The target was a glutaredoxin domain-containing protein from the Pentapetalae, a large group of flowering plants. Its site was built from a short stretch of strand together with helices and loops, and it mixed hydrophobic leucine and valine side chains with acidic and basic ones.

Target sequence: MESVMKLGGESPVVIFTKSNCCISHSIETLIRSFGANPTIYELDELSNGMEMEKALVELGCKPSVPAVFIGKELVGGSNEIMSLNLRGNKLKQLLIRAKAIWV

The binder was a nanobody (VHH), which met the site mainly through its CDR3 loop.

Starting nanobody sequence: DVQLVESGGGLVQPGGSLRLSCAASGFTISSYTMGWFRQAPGKEREFIGAINSGGGNTFYAVSVKGRFTISRDNSKNTLYLQMNSLRPEDTAVYYCAATSFNVLMTYELAIYWGQGTLVTVSS

Structure prediction before any mutation:
Amino acid sequence: MESVMKLGGESPVVIFTKSNCCISHSIETLIRSFGANPTIYELDELSNGMEMEKALVELGCKPSVPAVFIGKELVGGSNEIMSLNLRGNKLKQLLIRAKAIWV
Amino acid sequence: DVQLVESGGGLVQPGGSLRLSCAASGFTISSYTMGWFRQAPGKEREFIGAINSGGGNTFYAVSVKGRFTISRDNSKNTLYLQMNSLRPEDTAVYYCAATSFNVLMTYELAIYWGQGTLVTVSS
Repeated sequence: MESVMKLGGESPVVIFTKSNCCISHSIETLIRSFGANPTIYELDELSNGMEMEKALVELGCKPSVPAVFIGKELVGGSNEIMSLNLRGNKLKQLLIRAKAIWV
Repeated sequence: DVQLVESGGGLVQPGGSLRLSCAASGFTISSYTMGWFRQAPGKEREFIGAINSGGGNTFYAVSVKGRFTISRDNSKNTLYLQMNSLRPEDTAVYYCAATSFNVLMTYELAIYWGQGTLVTVSS
């Protein structure tokens, strides 16, 4: 739990993923399209990756990845991100508030 | 008419305790992730904690972990926040929130909001 929250708070946008996750790549591409520069952690390459995956599930991420932090707060996975993107620029507003992008 | 109505706020001395309630009407909270946020004057709305629809998983902001406890009573359609060891920096308007998503740490994900209840911690 603490490891996920620490890494998720390191930069304005952090994405937890696993190698070869197509859905995570799509989310990364979307966030980059706003001009953000997300920090990417691949859980299958981290020694405590299984512990962090459990923590993400406990926080409500189902599936565990992708898991997106914006402004040091867990937003969620693809469903949450896509919903915010479709709802009147809410994803863009969140990125601006986190100082991940400027308008 | 969907409403979330917070109650139980007031003035309390440092080190004291308060219990906030959030009564829902117009919908049932049983399928919603519920959470508490607070907003101090001149600051952005801050996440306090959330509880999943089943009540099995809770998560708290670092600033309140170990002092605050979230619970829900789906049969009374009510969310609670027990606040212990209160500090002057806990002074804020406290808001109840609901979402149909599994995660509620950012206020943009909330679908329903309460009107807020003021908590003042002062000697």

Every structure here was computed, and every statement about binding came from a prediction for the interface, with nothing measured. Residues are numbered sequentially along each chain, without an antibody numbering scheme. Each mutant carried one substitution and was compared with the parent sequence, meaning the best design up to that point.

## Tyr107 to Arg

The first mutant changed Tyr107 to Arg in the binder's CDR3, where the tyrosine lay against target Arg97 and hydrogen-bonded to it. With this substitution, binding was predicted to be better, and the mutant became the parent sequence.

Arg107 still rested on target Arg97, bringing two positive charges together, while Glu44 in the binder's framework lost its salt bridge to that residue. Both changes would ordinarily count against a design, so the contacts did not explain the gain.

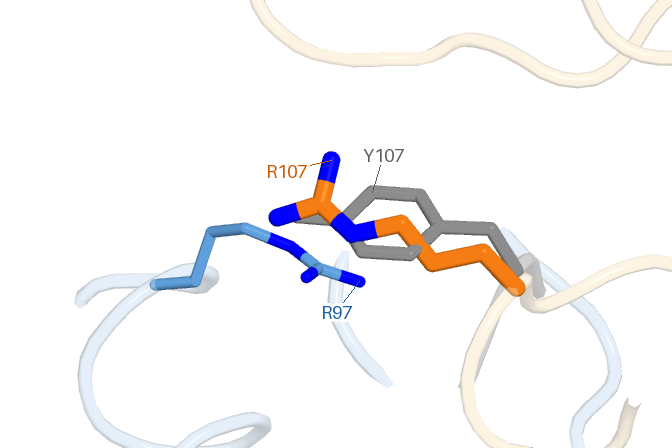
Tyr107 to Arg beside target Arg97, with the old side chain in gray, the new one in orange and the target in blue. Each close-up shows one of several predicted models, with close polar atoms joined by dashes; the discussion ignores those that don't recur across predictions.

## Glu108 to Lys

Binder Glu108, which touched target Lys90 and formed a salt bridge with target Arg97, was changed to Lys. Under this substitution, the predicted affinity moved sharply downward, and the parent sequence was kept.

The mutant could not be placed reliably on the target. Reversing the charge probably replaced an attraction with repulsion from two basic neighbours.

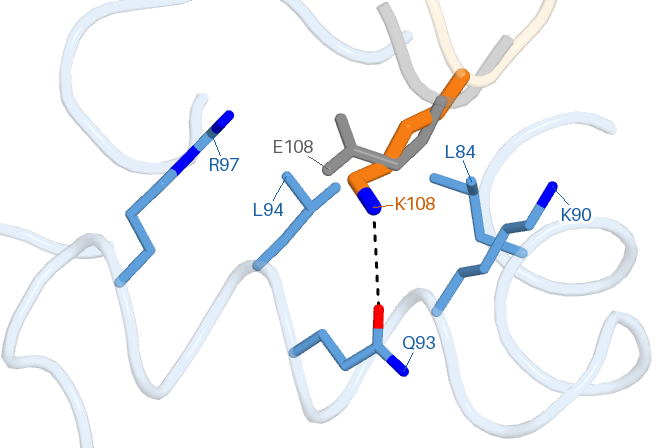
Glu108 to Lys, with target Leu84, Lys90, Gln93, Leu94 and Arg97.

## Met105 to Tyr

Met105 in CDR3 lay against target Leu59 and Leu74. Changing Met105 to Tyr was expected to improve binding, and the substitution was carried forward alongside Arg107.

The tyrosine kept both leucine contacts and added a hydrogen bond to the backbone of target Leu59. Its ring plausibly suited the hydrophobic patch while its hydroxyl supplied a polar anchor. Nearby, binder Val103 shifted from target Leu74 to Glu80, and binder Thr106 left target Leu94.

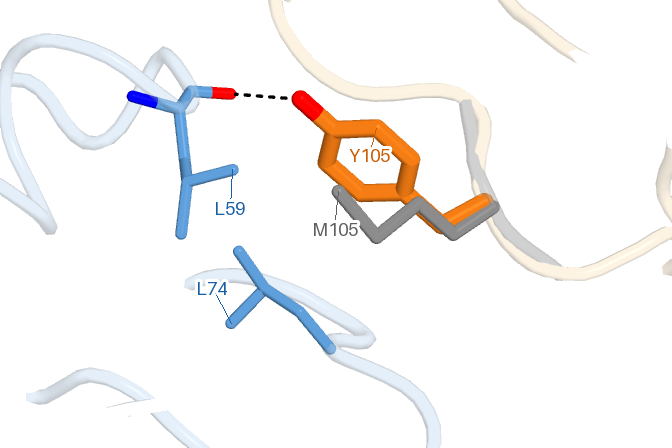
Met105 to Tyr, with target Leu59 and Leu74.

## Thr106 to Ile

Binder Thr106 sat against Glu73 and Val75 of the target's strand and was changed to Ile. The modelled interaction suffered greatly, so threonine stayed.

No dependable bound arrangement emerged. Isoleucine branches like threonine but is larger and has no hydroxyl, which suggested that this spot favored a small, partly polar side chain.

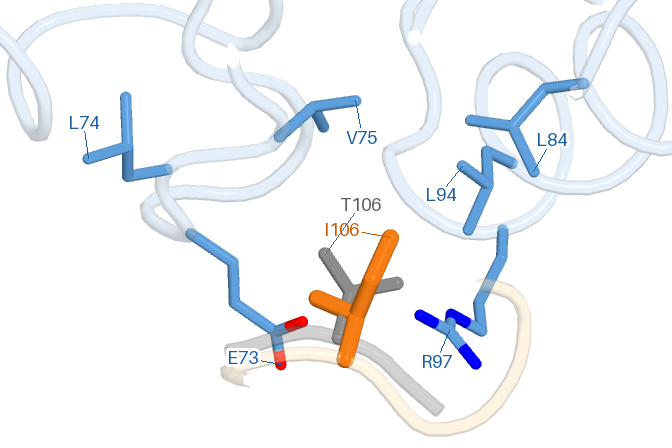
Thr106 to Ile, with target Glu73, Leu74, Val75, Leu84, Leu94 and Arg97.

## Phe59 to Leu

In the binder's CDR2, Phe59 touched target Met5 and Leu59. Once it was changed to Leu, the binder was predicted to grip the target more loosely than the parent sequence did, and the mutant was set aside.

The new side chain reached target Leu59 but no longer Met5. Leucine preserved the hydrophobic character, yet it probably covered less of the target than the broad aromatic ring had.

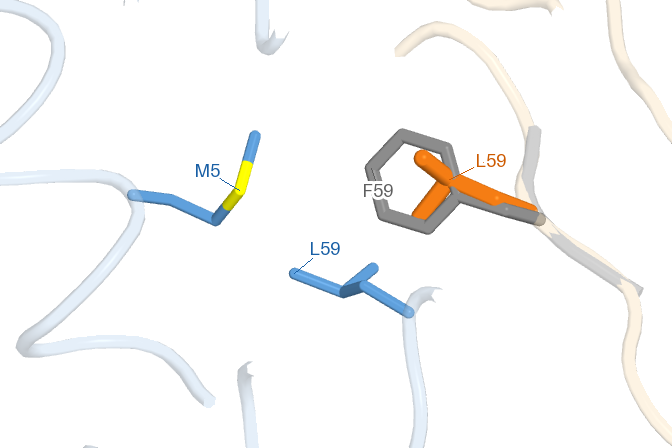
Binder Phe59 to Leu, with target Met5 and Leu59.

## Thr106 to Met

This mutant changed binder Thr106 to Met, at its contact with target Glu73 and Val75. The computed verdict on binding was a large loss, and the parent sequence stood.

The bound position was too uncertain to interpret. Methionine is flexible and unbranched, but flexibility apparently could not make up for extra length beside the strand.

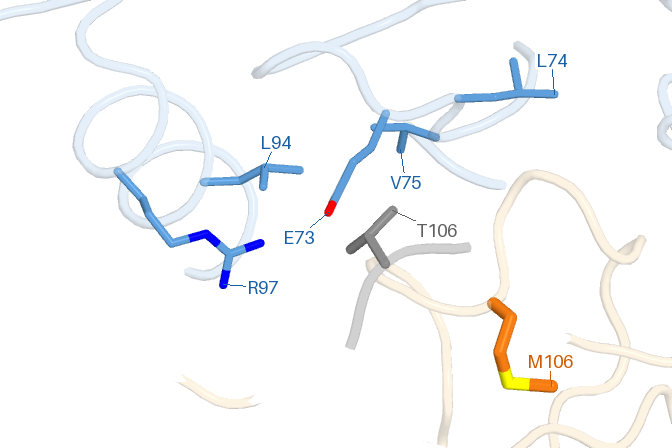
Thr106 to Met, overlaid on the parent's pose, with target Glu73, Leu74, Val75, Leu94 and Arg97.

## Tyr105 to Trp

Binder Tyr105, which covered target Leu59 and Leu74 and hydrogen-bonded to the backbone of the former, was changed to Trp. With tryptophan there, binding was predicted to be far poorer, and tyrosine was retained.

Trp105 touched both leucines but made no such hydrogen bond, and binder Leu109 came away from target Val75. Being aromatic was evidently not enough: the bulkier ring may have both given up the anchor and disturbed the loop.

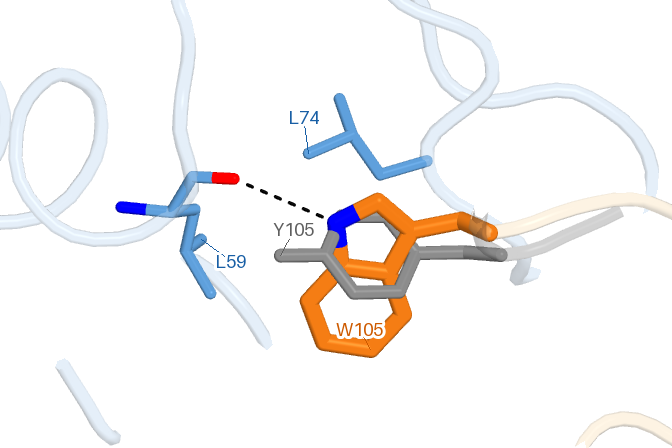
Tyr105 to Trp, with target Leu59 and Leu74.

## Phe101 to Asn

Phe101 in CDR3 rested on the target's helical residues Glu80 and Ser83 and was changed to Asn. The computed affinity moved upward, and Asn101 joined Tyr105 and Arg107 in the parent sequence.

The asparagine stayed against target Glu80 and hydrogen-bonded to Ser83. The binder's backbone also gained hydrogen bonds, from Asn102 to target Glu80 and from Ala110 to target Arg87, and binder Ile111 settled against that arginine. A small amide probably matched this polar surface better than a phenyl ring and let the loop sit closer.

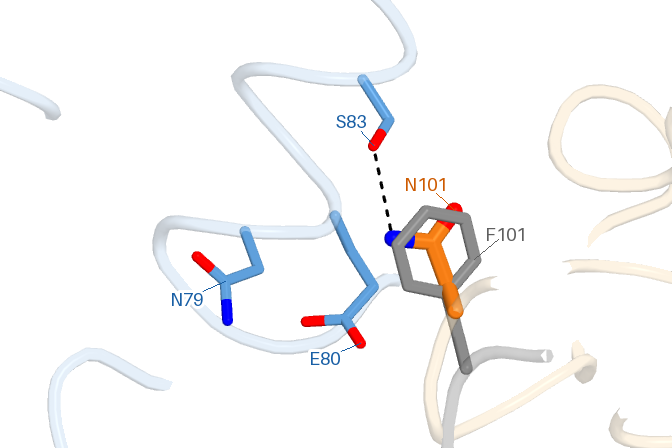
Phe101 to Asn, with target Asn79, Glu80 and Ser83.

## Thr106 to Leu

Binder Thr106 still lay against target Glu73 and Val75 when it was changed to Leu. The substitution was expected to weaken binding severely and was not kept.

Leucine touched the same residues, and new hydrogen bonds formed elsewhere to target Asn79 and Glu80. However, binder Arg107 left target Arg97, and binder Glu108 lost both its backbone hydrogen bond to target Arg87 and its contact with Leu94. Making room for leucine seemed to displace its neighbours.

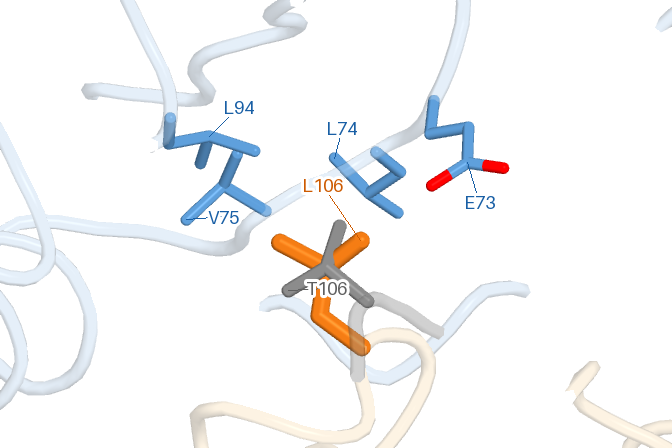
Thr106 to Leu, with target Glu73, Leu74, Val75 and Leu94.

## Leu109 to Glu

Leu109 in CDR3, nestled among target Val75, Glu80 and Leu84, was changed to Glu. The predicted interaction between the target and this mutant suffered heavily, and leucine remained.

No trustworthy complex was obtained. A carboxylate here would probably have had to shed water against two hydrophobic side chains while facing the like charge of target Glu80.

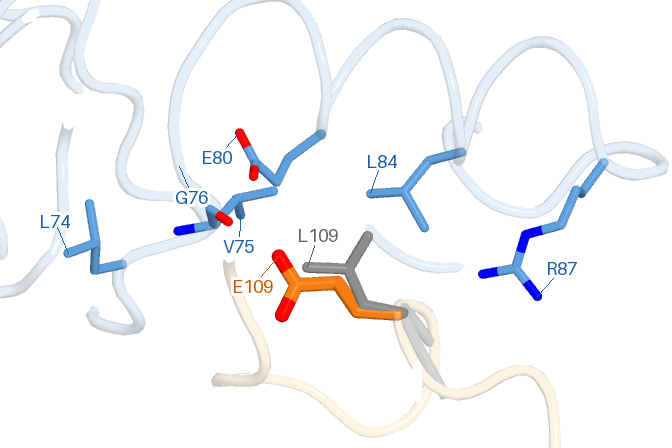
Leu109 to Glu, overlaid on the parent's pose, with target Leu74, Val75, Gly76, Glu80, Leu84 and Arg87.

## Thr106 to Tyr

Binder Thr106, beside target Glu73 and Val75, was next changed to Tyr. Once this was done, the binder was expected to hold the target far more loosely than the parent sequence did, and the mutant was dropped.

Tyrosine reached target Glu73, Leu74, Val75 and Leu94 and hydrogen-bonded to the backbone of Ile70. Although its neighbours gained some contacts, binder Arg107, Glu108 and Leu109 parted from target Arg97, Leu94 and Val75, respectively. The large side chain apparently won its own contacts at the expense of the loop's fit, and having a hydroxyl did not compensate.

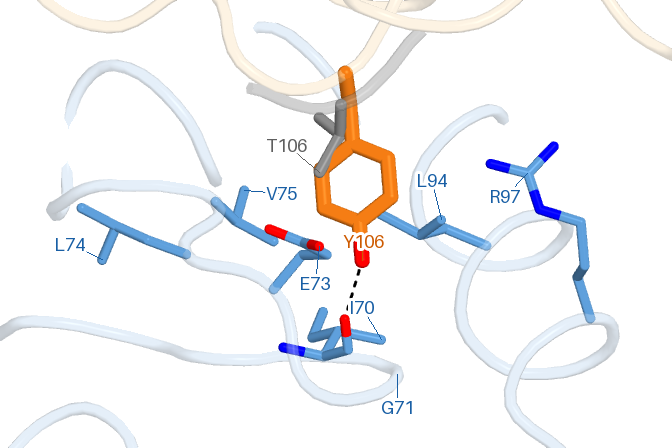
Thr106 to Tyr, with target Ile70, Gly71, Glu73, Leu74, Val75, Leu94 and Arg97.

## Glu108 to Trp

In this parent sequence, binder Glu108 formed a salt bridge with target Arg97, touched Leu94 and hydrogen-bonded through its backbone to Arg87. The binding prediction for Glu108 to Trp was a large loss, so glutamate was kept.

Tryptophan lay against target Leu94 and Arg97 but offered no negative charge, and binder Thr106 and Arg107 lost packing contacts. Framework Glu44 regained its salt bridge to target Arg97, which apparently could not replace one made from within CDR3.

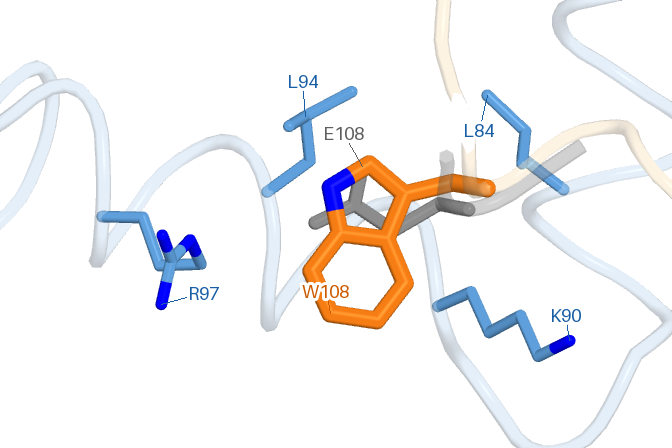
Glu108 to Trp, with target Leu84, Lys90, Leu94 and Arg97.

## Glu108 to Gln

Changing binder Glu108 to Gln preserved the side chain's shape while removing the charge that paired with target Arg97. With glutamine in place, modelled binding was much poorer, and the parent sequence was unchanged.

Gln108 touched target Lys90 and Leu94 and made a backbone hydrogen bond to that lysine. Binder Asn101 and Val103 gained hydrogen bonds, but the salt bridge was gone and binder Thr106 and Arg107 again lost packing. Because the size hardly changed, this comparison pointed to charge as the important property.

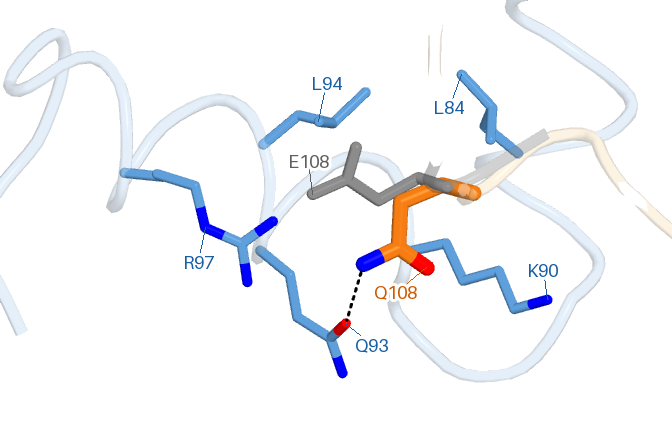
Glu108 to Gln, with target Leu84, Lys90, Gln93, Leu94 and Arg97.

## Phe59 to Leu alongside Asn101

Binder Phe59 to Leu was made again, now in the parent sequence containing Asn101, where the ring touched target Leu59 and Gly60. The predicted affinity fell steeply, and phenylalanine stayed.

The leucine reached only target Leu59, while binder Thr106 exchanged its packing on target Glu73 for hydrogen bonds to Glu73 and Arg97. Reduced coverage was again the likely cause, though the contacts did not show why the penalty was larger in this background.

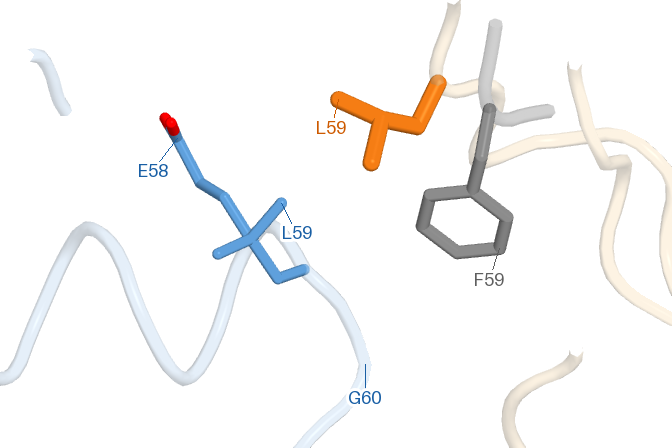
Binder Phe59 to Leu, with target Glu58, Leu59 and Gly60.

## Glu108 to Asp

Binder Glu108 to Asp kept the charge but shortened the residue that engaged target Arg87, Leu94 and Arg97. It was expected to weaken binding, though less than the other substitutions at this position had, and was not adopted.

Aspartate preserved the salt bridge to target Arg97 but lost the Leu94 contact and the backbone hydrogen bond to Arg87. Charge therefore seemed to matter most, with glutamate's extra methylene providing useful reach.

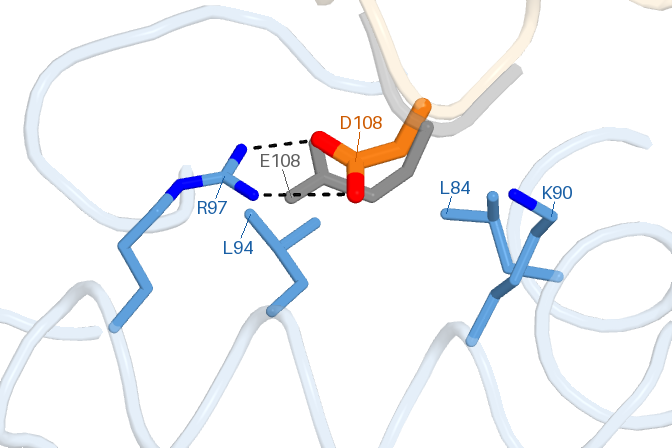
Glu108 to Asp, with target Leu84, Lys90, Leu94 and Arg97.

## Tyr105 to Gln

Binder Tyr105, which spanned target Leu59 and Leu74, was changed to Gln. The computed interaction suffered, and tyrosine kept its place.

Glutamine touched only target Leu74, losing both the packing and the hydrogen bond at Leu59, although binder Val103 picked up contacts nearby. A flexible amide can donate a hydrogen bond, but it probably lacked the reach and flat hydrophobic face of tyrosine.

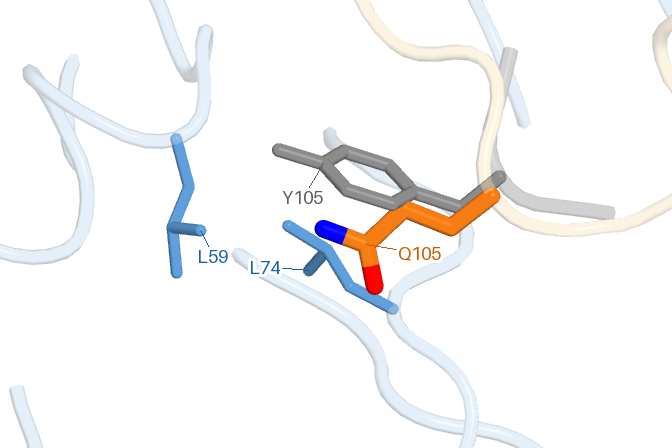
Tyr105 to Gln, with target Leu59 and Leu74.

## Glu108 to Met

Binder Glu108 to Met put an uncharged chain of similar length where glutamate had met target Leu94 and Arg97. This mutant was predicted to grip far more loosely than the parent sequence and was discarded.

Its placement on the target was unresolved. The result was consistent with a need for negative charge opposite target Arg97, which hydrophobic contact could not satisfy.

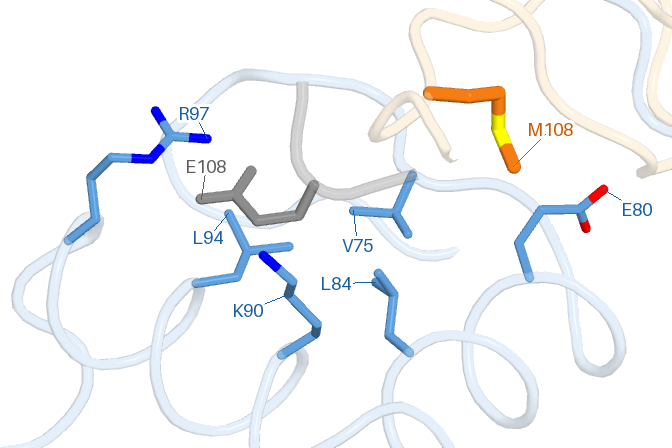
Glu108 to Met, overlaid on the parent's pose, with target Val75, Glu80, Leu84, Lys90, Leu94 and Arg97.

## Leu109 to Asn

Binder Leu109, in contact with target Val75, Glu80 and Leu84, was changed to Asn. The forecast for binding was a large loss, and leucine was retained.

The modelling gave no convincing bound structure. Since a neutral amide fared badly just as glutamate had, the shared problem was probably the loss of a hydrophobic partner for target Val75 and Leu84.

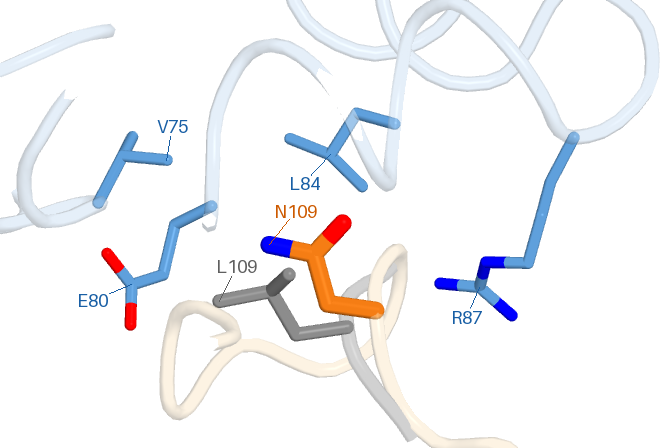
Leu109 to Asn, overlaid on the parent's pose, with target Val75, Glu80, Leu84 and Arg87.

## Val103 to Ala

Val103 in CDR3 touched target Gly60 and Glu80 and was changed to Ala. With this substitution, binding was predicted to be far poorer, and valine stayed.

Alanine remained against target Glu80 and made a backbone hydrogen bond to it, but no longer reached Gly60. Binder Asn101 gained hydrogen bonds, while binder Thr106 and Arg107 lost their packing. Valine's bulk may have helped to seat the rest of the loop.

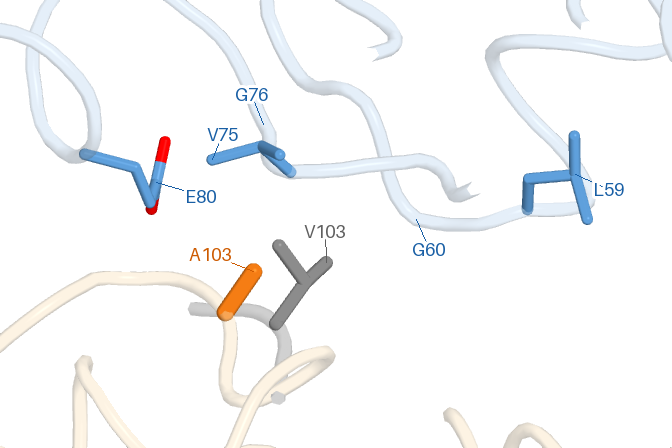
Val103 to Ala, with target Leu59, Gly60, Val75, Gly76 and Glu80.

## The resulting design

The best design overall combined Tyr107 to Arg, Met105 to Tyr and Phe101 to Asn. It was predicted to bind far better than the starting nanobody, and its interface was modelled with confidence.

Final nanobody sequence: DVQLVESGGGLVQPGGSLRLSCAASGFTISSYTMGWFRQAPGKEREFIGAINSGGGNTFYAVSVKGRFTISRDNSKNTLYLQMNSLRPEDTAVYYCAATSNNVLYTRELAIYWGQGTLVTVSS

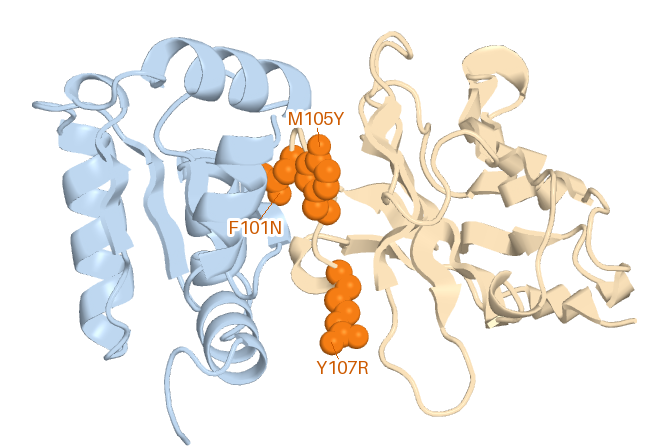
The whole final complex, with the target in pale blue, the binder in pale orange and the side chains that differ from the start as orange spheres.

Against this target, the predictions favored a CDR3 that matched each part of a chemically mixed surface. Binder position 108 needed a negative charge with glutamate's reach, to pair with target Arg97 while touching Leu94. Position 109 needed a hydrophobic side chain against target Val75 and Leu84, and position 106 did best with a small threonine beside the strand. Tyrosine at 105 joined packing on two target leucines to a backbone hydrogen bond, and asparagine at 101 suited the polar surface at target Glu80 and Ser83. Binder Val103 and the CDR2 residue Phe59 supplied hydrophobic bulk near target Gly60. Arginine was preferred to tyrosine at 107, for reasons the contacts left open.

The predictions argued against enlarging binder Thr106, removing or reversing the charge of Glu108, making Leu109 polar, shrinking Val103 or Phe59, and replacing Tyr105 with a side chain that missed its hydrogen bond. Several poorly ranked mutants gained new hydrogen bonds, so an added contact was no guarantee of improvement. The favored designs kept binder residues 105 to 109 seated together on the target.